# Fitting a minibinder to an ASCH domain

A phenylalanine, set between an aspartate-rich stretch and a small hydrophobic patch, marks this site on an ASCH domain-containing protein from Rhodobacterales. All structures and binding effects here are model predictions, and experiments might show otherwise.

Target sequence: MAEIEDLQETYPGAGTFQFGDSAETSAALIDLVRNSNKRATCAPLRDFKDDPDSMPVVGRIDIVADWDGHPTFVVKTVRVDEVRFCDVTENMAKADGFKDLLAWRKSTKASISRGGNHDPAMPMLFEFFSLVEDLDGRQIEEKS

Starting 79-residue minibinder: SSREKMRVIIRLAKGPNEFQQKRIHYLFRELREELSADPGQADAAEALDALWNRVARYERIPDIEAFRPELEEVLAAIR

Co-folded model of the target and the binder:
């Protein structure tokens, strides 16, 4: 069991969160950040309806954990946009880790439809982040 | 208020998305600070600390729903 007991010292105030809603999707999203330069994430704006203070704030530094709870990345929020689903651009889709806009639309529509109705004009929140640190080498392979 | 923050955590506990998970973590931290600083909230502070050590350190925030009875216990203890 590897613990990073000093992450709160190095990154005071950081929150911890996980990508995805299953072990499989979490691992795939982590791979996109590491190997495909994913630097954005999005959600329907309605997800913030009951707690608008959950909206990301530019300048926040937070910790991504894998599905087992182990820290993987430190990320910093660099931009937050509200955009309609139909107005998402190819560059935004690629930043979210997708090959192209069509792939983003198909995958994101499917995800949205699991939680409610999809509408092309629905507002989406897009968060762009920078990778502050990849923690992969920290606790697993001390001398590799 | 402390009670309002705890109600937000409880509302978000069921299947929080990545943004809500961060919000829950920030609220836990804020609550720990304000409850521990108030002698009149000692019971709530103790209950929150026990929960924090199980939820926020190495455990997944998405599983916070499993701790719902303990979340409600903290809320009941806040004055």
């Amino acid at each position: 069991m590897a613990e990073i007991e000093d992450l709160q010292e190095t990154y005071p105030g950081a929150g911890t969160f996980q990508f995805g809603d299953s072990a499989e999707t979490s691992a795939a999203l982590i791979d996109l950040v590491r190997n495909s330069n994913k630097r954005a994430t999005c959600a329907p704006l309605r997800d913030f309806k009951d707690d608008p203070d959950s909206m990301p704030v530019v300048g926040r530094i937070d910790i991504v954990a894998d599905w087992d709870g182990h820290p993987t990345f430190v990320v910093k929020t660099v931009r937050v946009d509200e955009v309609r689903f139909c107005d998402v651009t190819e560059n935004m889709a690629k930043a979210d880790g997708f090959k192209d806009l069509l792939a983003w639309r198909k995958s994101t529509k499917a995800s949205i439809s699991r939680g409610g109705n999809h509408d092309p004009a629905m507002p989406m929140l897009f968060e762009f982040f920078s990778l502050v640190e990849d923690l992969d080498g920290r606790q697993i392979e001390e001398k590799s | 208020s402390s009670r309002e923050k705890m109600r937000v955590i409880i509302r978000l506990a069921k299947g929080p998305n990545e943004f809500q998970q961060k919000r829950i973590h920030y609220l836990f931290r804020e609550l720990r600070e304000e409850l521990s600083a108030d002698p009149g909230q000692a019971d709530a502070a103790e209950a929150l600390d026990a929960l924090w050590n199980r939820v926020a350190r190495y455990e997944r925030i998405p599983d916070i729903e499993a701790f719902r009875p303990e979340l409600e216990e903290v809320l009941a203890a806040i004055r």

That phenylalanine is target Phe48. The binder's second helix lay beside it and continued along the target loop from Gly13 to Gln18.

## The helix along the target loop

The first design carried Q21H/Y58N. Binder Gln21 had touched target Phe17 and hydrogen-bonded to the target's Gln18 backbone, while binder Tyr58 had no stable partner. Predicted affinity was lower than for the start. Neither new residue made lasting contact, so the lost hydrogen bond may have mattered.

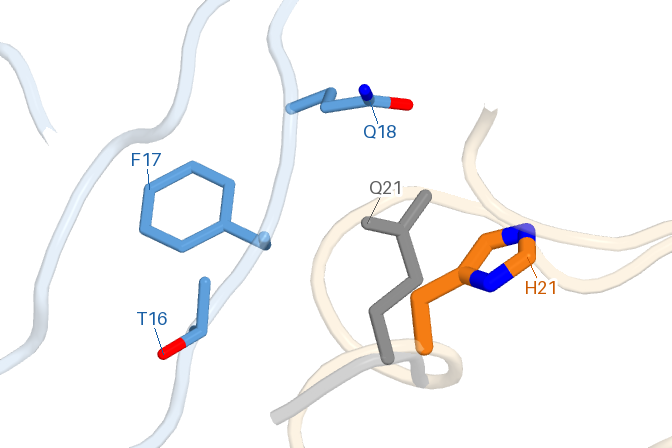
Q21H near target Thr16, Phe17 and Gln18, with the old side chain gray, the new one orange and target residues blue. In every panel, a dashed line is a polar contact in that particular model; the description keeps to bonds found in a majority of the models.

R23E/H25F/Y26A replaced an arginine salt-bridged to target Asp51 and Asp53, a histidine bonded to the target's Thr16 backbone, and a tyrosine bonded to target Arg60 and Asp62. Predicted affinity decreased sharply. No reliable pose emerged, plausibly because glutamate faced acidic residues and the other replacements could not make side-chain hydrogen bonds.

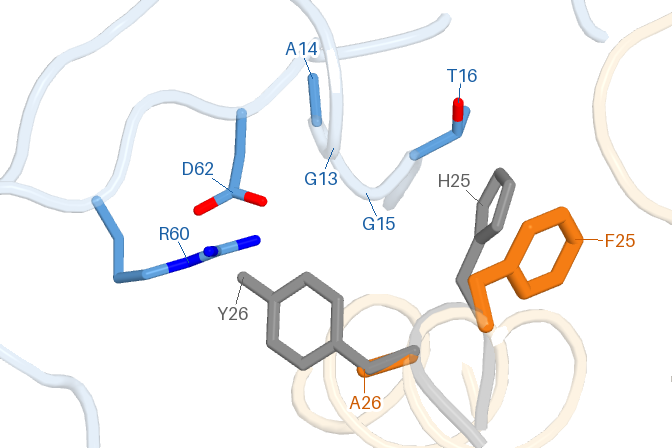
H25F and Y26A overlaid on the earlier pose, near target Thr16, Arg60 and Asp62.

Before R29L/E59H, binder Arg29 had hydrogen-bonded to the backbone of target Gly13 and Ala14, close to target Arg60, and binder Glu59 had no regular contact. This design outperformed the start in silico and became the running best. Leucine rested on target Gly13 and histidine on target Gly69. Relief of arginine–arginine repulsion, the added contact, or both could explain the gain.

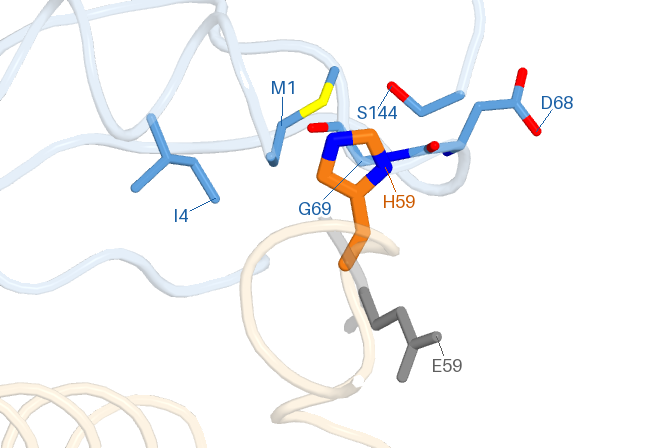
E59H near target Ile4, Asp68 and Gly69.

## The hydrophobic patch

E18M/F19Y/H25F altered binder Glu18, which touched target Phe17; binder Phe19, nestled among target Thr41, Ala43, Phe48, Pro56 and Leu125; and binder His25, bonded to target Thr16. It underperformed the running best in silico. Methionine added contact with the target's own Phe19, but tyrosine lost target Thr41 and Leu125, and the histidine's hydrogen bonds vanished. Either loss could have been responsible.

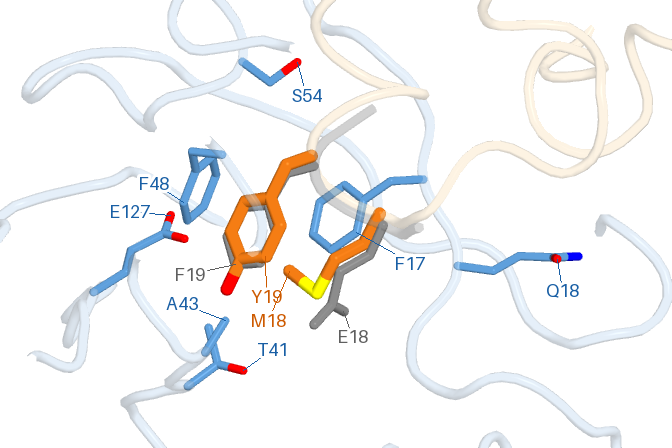
F19Y and E18M near target Phe17, Thr41 and Phe48.

R11H/F19S/L29M/R57K changed binder Phe19 in the patch, along with binder Arg11 (bonded to target Asp50 and Asp51), Leu29 (on target Gly13) and the unengaged Arg57. Predicted affinity was much lower. Serine reached only target Phe48, and histidine merely grazed target Asp50. Lost packing and the arginine's lost bonds probably outweighed new salt bridges, including one from binder Lys57 to target Asp6.

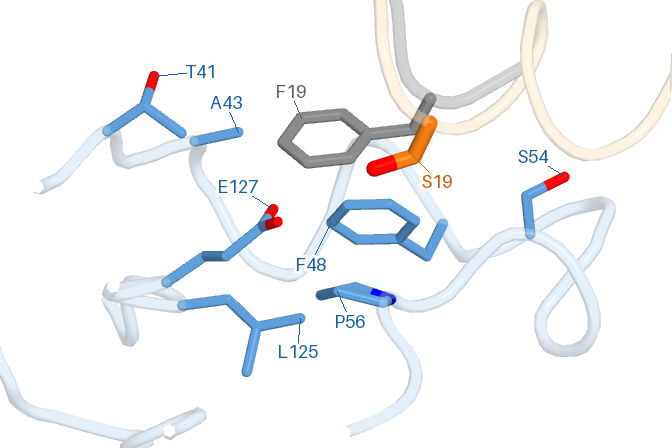
F19S near target Ala43, Phe48 and Leu125.

In F19Q/Q21L/L29K, the original residues had contacted the target's patch, Phe17 and Gly13, respectively. The combination was expected to reduce affinity greatly, and the binder could not be placed with confidence. A polar amide likely suited the patch poorly, and lysine may have revived the repulsion with target Arg60.

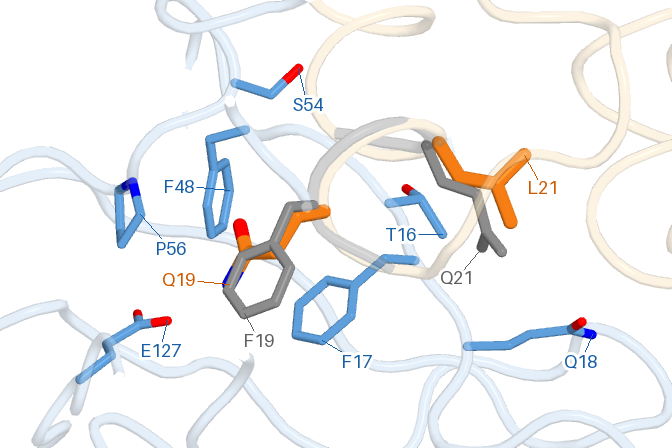
F19Q and Q21L overlaid on the earlier pose, near target Phe17, Gln18 and Phe48.

F19P/K22G/Y26H/R57K replaced binder Phe19 and the unengaged Arg57 again, plus binder Lys22 (against target Phe17 and Asp62) and Tyr26 (bonded to target Arg60 and Asp62). A large decrease in predicted affinity followed, with no dependable pose. Besides removing contact surface, proline and glycine may have destabilized the helix.

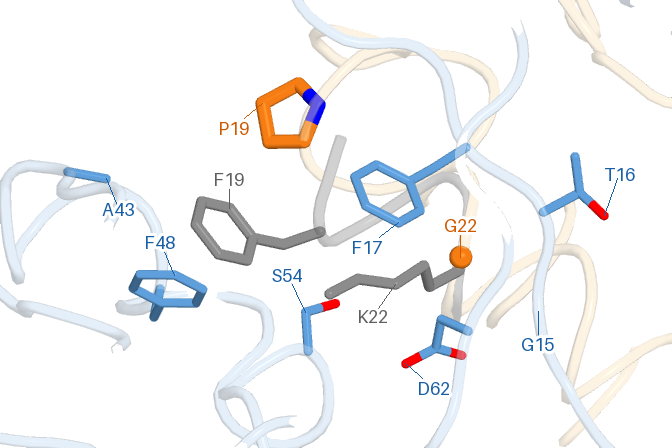
F19P and K22G overlaid on the earlier pose, near target Phe17, Phe48 and Asp62.

F19I/L29Y exchanged the ring in the patch and the leucine on target Gly13. In silico, it underperformed by a wide margin. The pose shifted, and although tyrosine still met target Gly13, isoleucine touched only target Phe48. This suggested that the patch needed a ring's reach and shape as well as hydrophobicity.

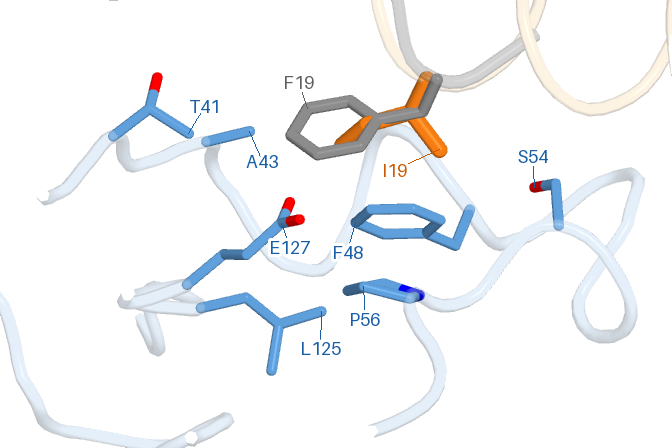
F19I near target Phe48, Pro56 and Leu125.

## Around target Phe17, Asp62 and Glu127

E18S/Q21L/K22L changed binder residues that all leaned on target Phe17, with the lysine also touching target Asp62. Predicted affinity was far lower and the pose uncertain. Leucines could neither keep the glutamine's hydrogen bond nor complement the nearby acid, a likely cost.

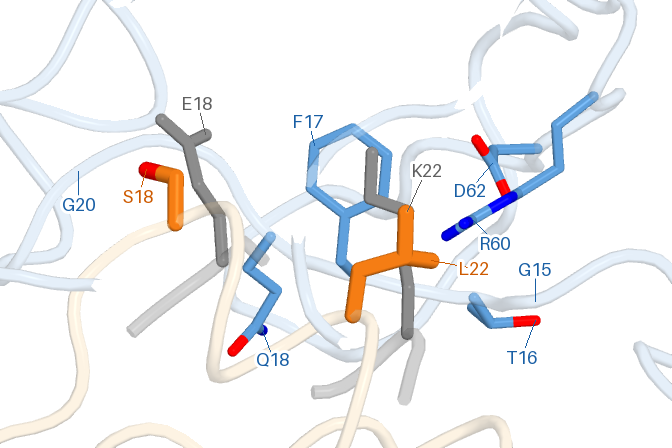
K22L and E18S near target Phe17, Gln18 and Asp62.

K22R/D49N/A56V changed the same lysine and two residues of the binder's third helix that lacked steady contacts. Predicted affinity increased, making this the running best. Binder Arg22 kept the lysine's packing and formed salt bridges with target Asp62 and Glu127, while binder Val56 only brushed target Ile4 and the asparagine remained free. Arginine's broad guanidinium group, able to span both acids, was the likeliest cause, though it was never tested alone.

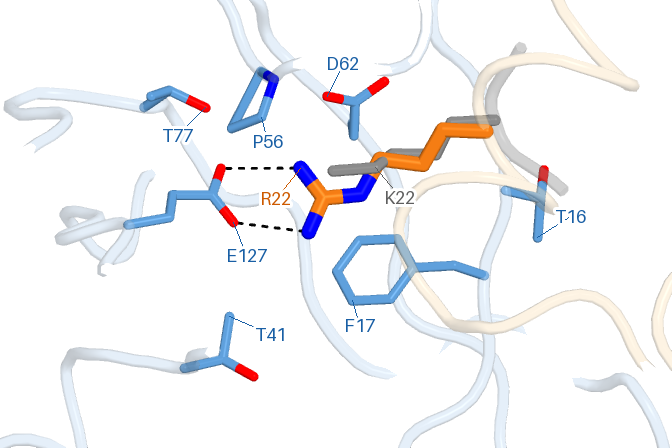
K22R near target Phe17, Asp62 and Glu127.

R22W/Y58E replaced that bridging arginine and a tyrosine that skimmed target Gly69. The pair was expected to reduce affinity severely. No trustworthy pose was found, perhaps because a bulky, neutral indole could not pair with the acids.

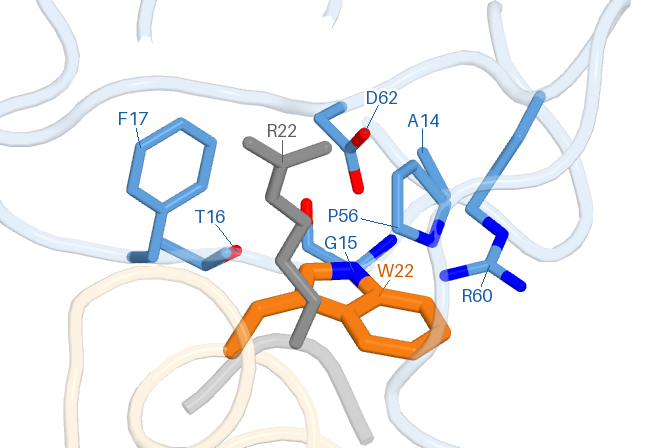
R22W near target Phe17, Arg60 and Asp62.

## The patch and its polar rim

F19T/L29S/W52K/H59T altered binder Phe19 in the patch, Leu29 on target Gln8 and Gly13, and Trp52 at the edge of target Glu5. It also replaced binder His59, which by now lay against target Thr16, Phe17, Gln18, Ala65 and Gly69. Predicted affinity decreased steeply. Binder Thr19 retained only target Phe48, the other threonine packed less widely than histidine had, and serine and lysine found no partners. Packing lost across the interface probably added up.

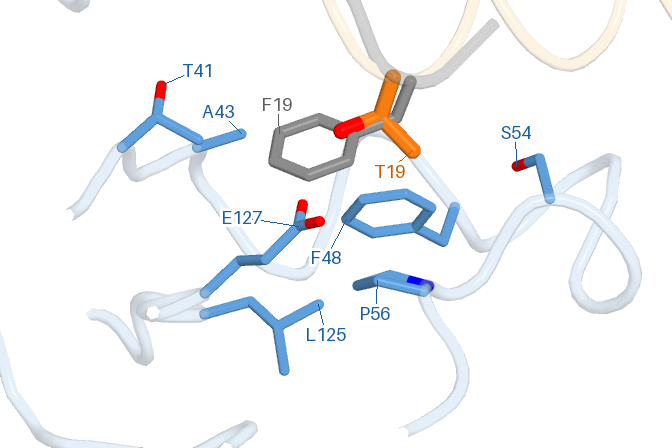
F19T near target Ala43, Phe48 and Pro56.

Of the residues changed in E18Q/E33K/A45L/A47R, only binder Glu18 had engaged the target, touching its Phe17 and Phe19 and hydrogen-bonding to its Thr41. Predicted affinity was higher, and all four mutations were carried forward. Glutamine kept that bond and added one to the backbone of target Cys42, while the other three made no stable contact. An amide can donate hydrogen bonds and avoids repelling target Glu127, which may explain the gain, although indirect effects of the other mutations remained possible.

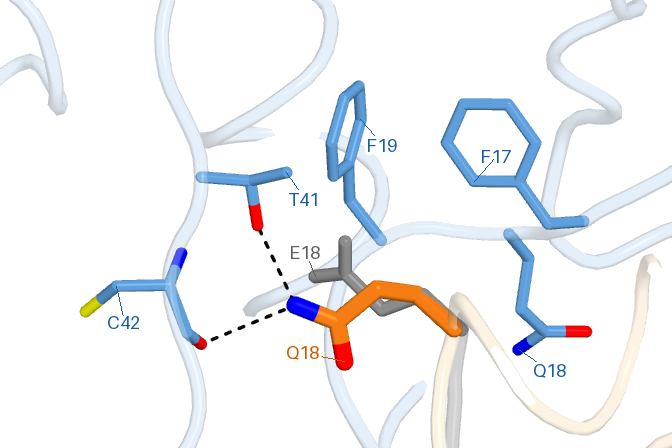
E18Q near target Phe17, Thr41 and Cys42.

F19Y/Q20Y changed the ring in the patch and binder Gln20, which had bonded to the target's Asp47 backbone. The design underperformed the new running best in silico. Binder Tyr20 gained contacts with target Asp50 and Ser54, and binder Tyr19 hydrogen-bonded to target Glu127 but again lost target Thr41 and Leu125. Extra polar contacts apparently did not repay a poorer hydrophobic fit.

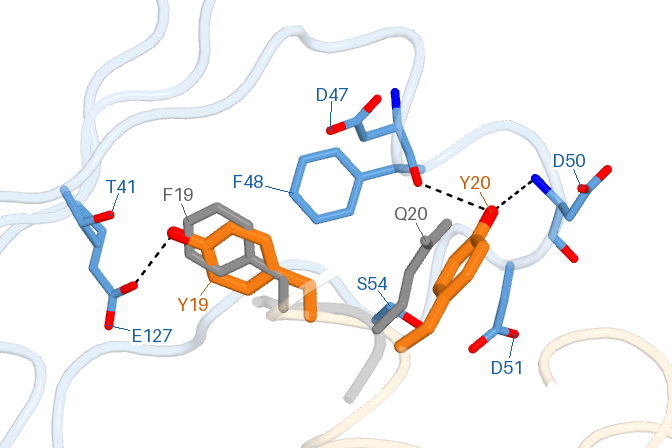
F19Y and Q20Y near target Asp47, Phe48, Asp50 and Glu127.

F19Y/H25I/V74T combined that ring change with mutations of binder His25, bonded to target Thr16, and binder Val74, which had no steady partner. It was expected to reduce affinity. Tyrosine lost the same patch contacts, and isoleucine kept the histidine's packing without its hydrogen bonds. The hydroxyl seemed to reposition the ring each time, although F19Y was never isolated.

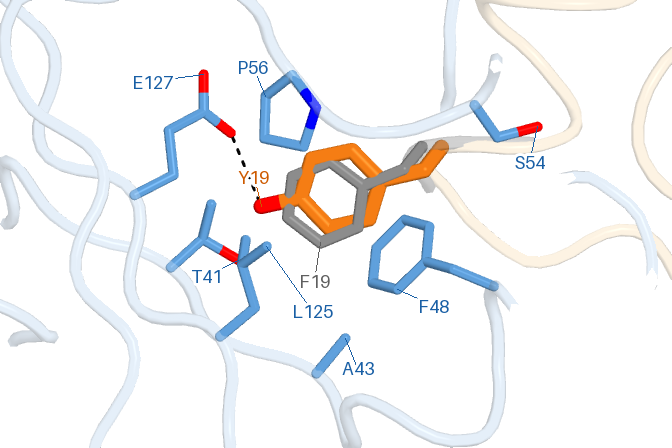
F19Y near target Thr41, Leu125 and Glu127.

R23A/R32M replaced one arginine paired with target Asp51 and Asp53 and another that scarcely reached target Glu5. Predicted affinity decreased. Alanine touched only target Ser54 and methionine had no lasting contact, pointing to the missing salt bridges as the probable cost.

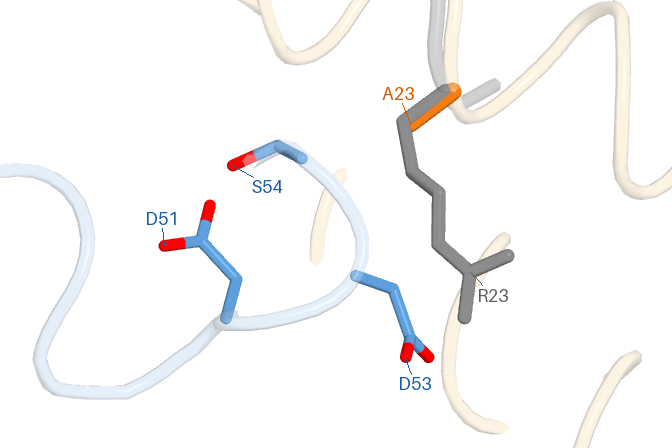
R23A near target Asp51, Asp53 and Ser54.

## The whole interface

The best design overall combined R29L/E59H, K22R/D49N/A56V and E18Q/E33K/A45L/A47R. It far outperformed the start in silico, with a confidently predicted interface.

Final sequence: SSREKMRVIIRLAKGPNQFQQRRIHYLFLELRKELSADPGQADALERLNALWNRVVRYHRIPDIEAFRPELEEVLAAIR

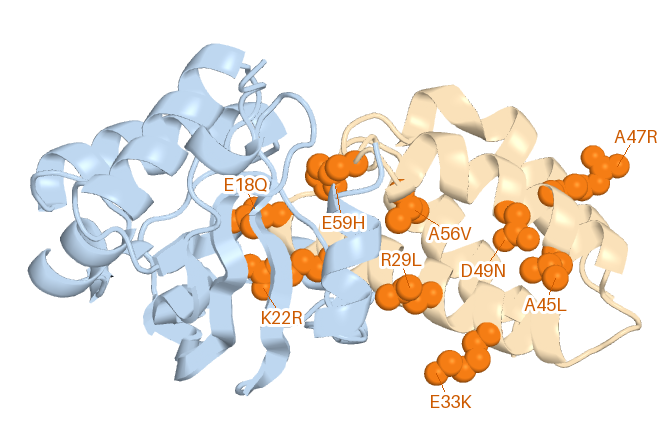
The final complex, with the target pale blue, the binder pale orange and side chains that differ from the start as orange spheres.

The predictions favor a binder helix that seats its Phe19 in the patch around target Phe48 and surrounds it with matched polar groups. They favor arginine at binder position 22 for target Asp62 and Glu127, and at 23 for target Asp51 and Asp53. Binder Gln18, Gln21, His25 and Tyr26 supply hydrogen bonds, while a neutral Leu29 and a loop His59 extend the binder's packing.

Because mutations always came in groups, each single-position preference is an inference. With that caution, the predictions argue against small, branched or polar residues at binder position 19, and even against tyrosine there. They also disfavor uncharged residues at 22, loss of positive charge at 23, purely hydrophobic replacements at 21 or 25, and proline or glycine within the contact helix.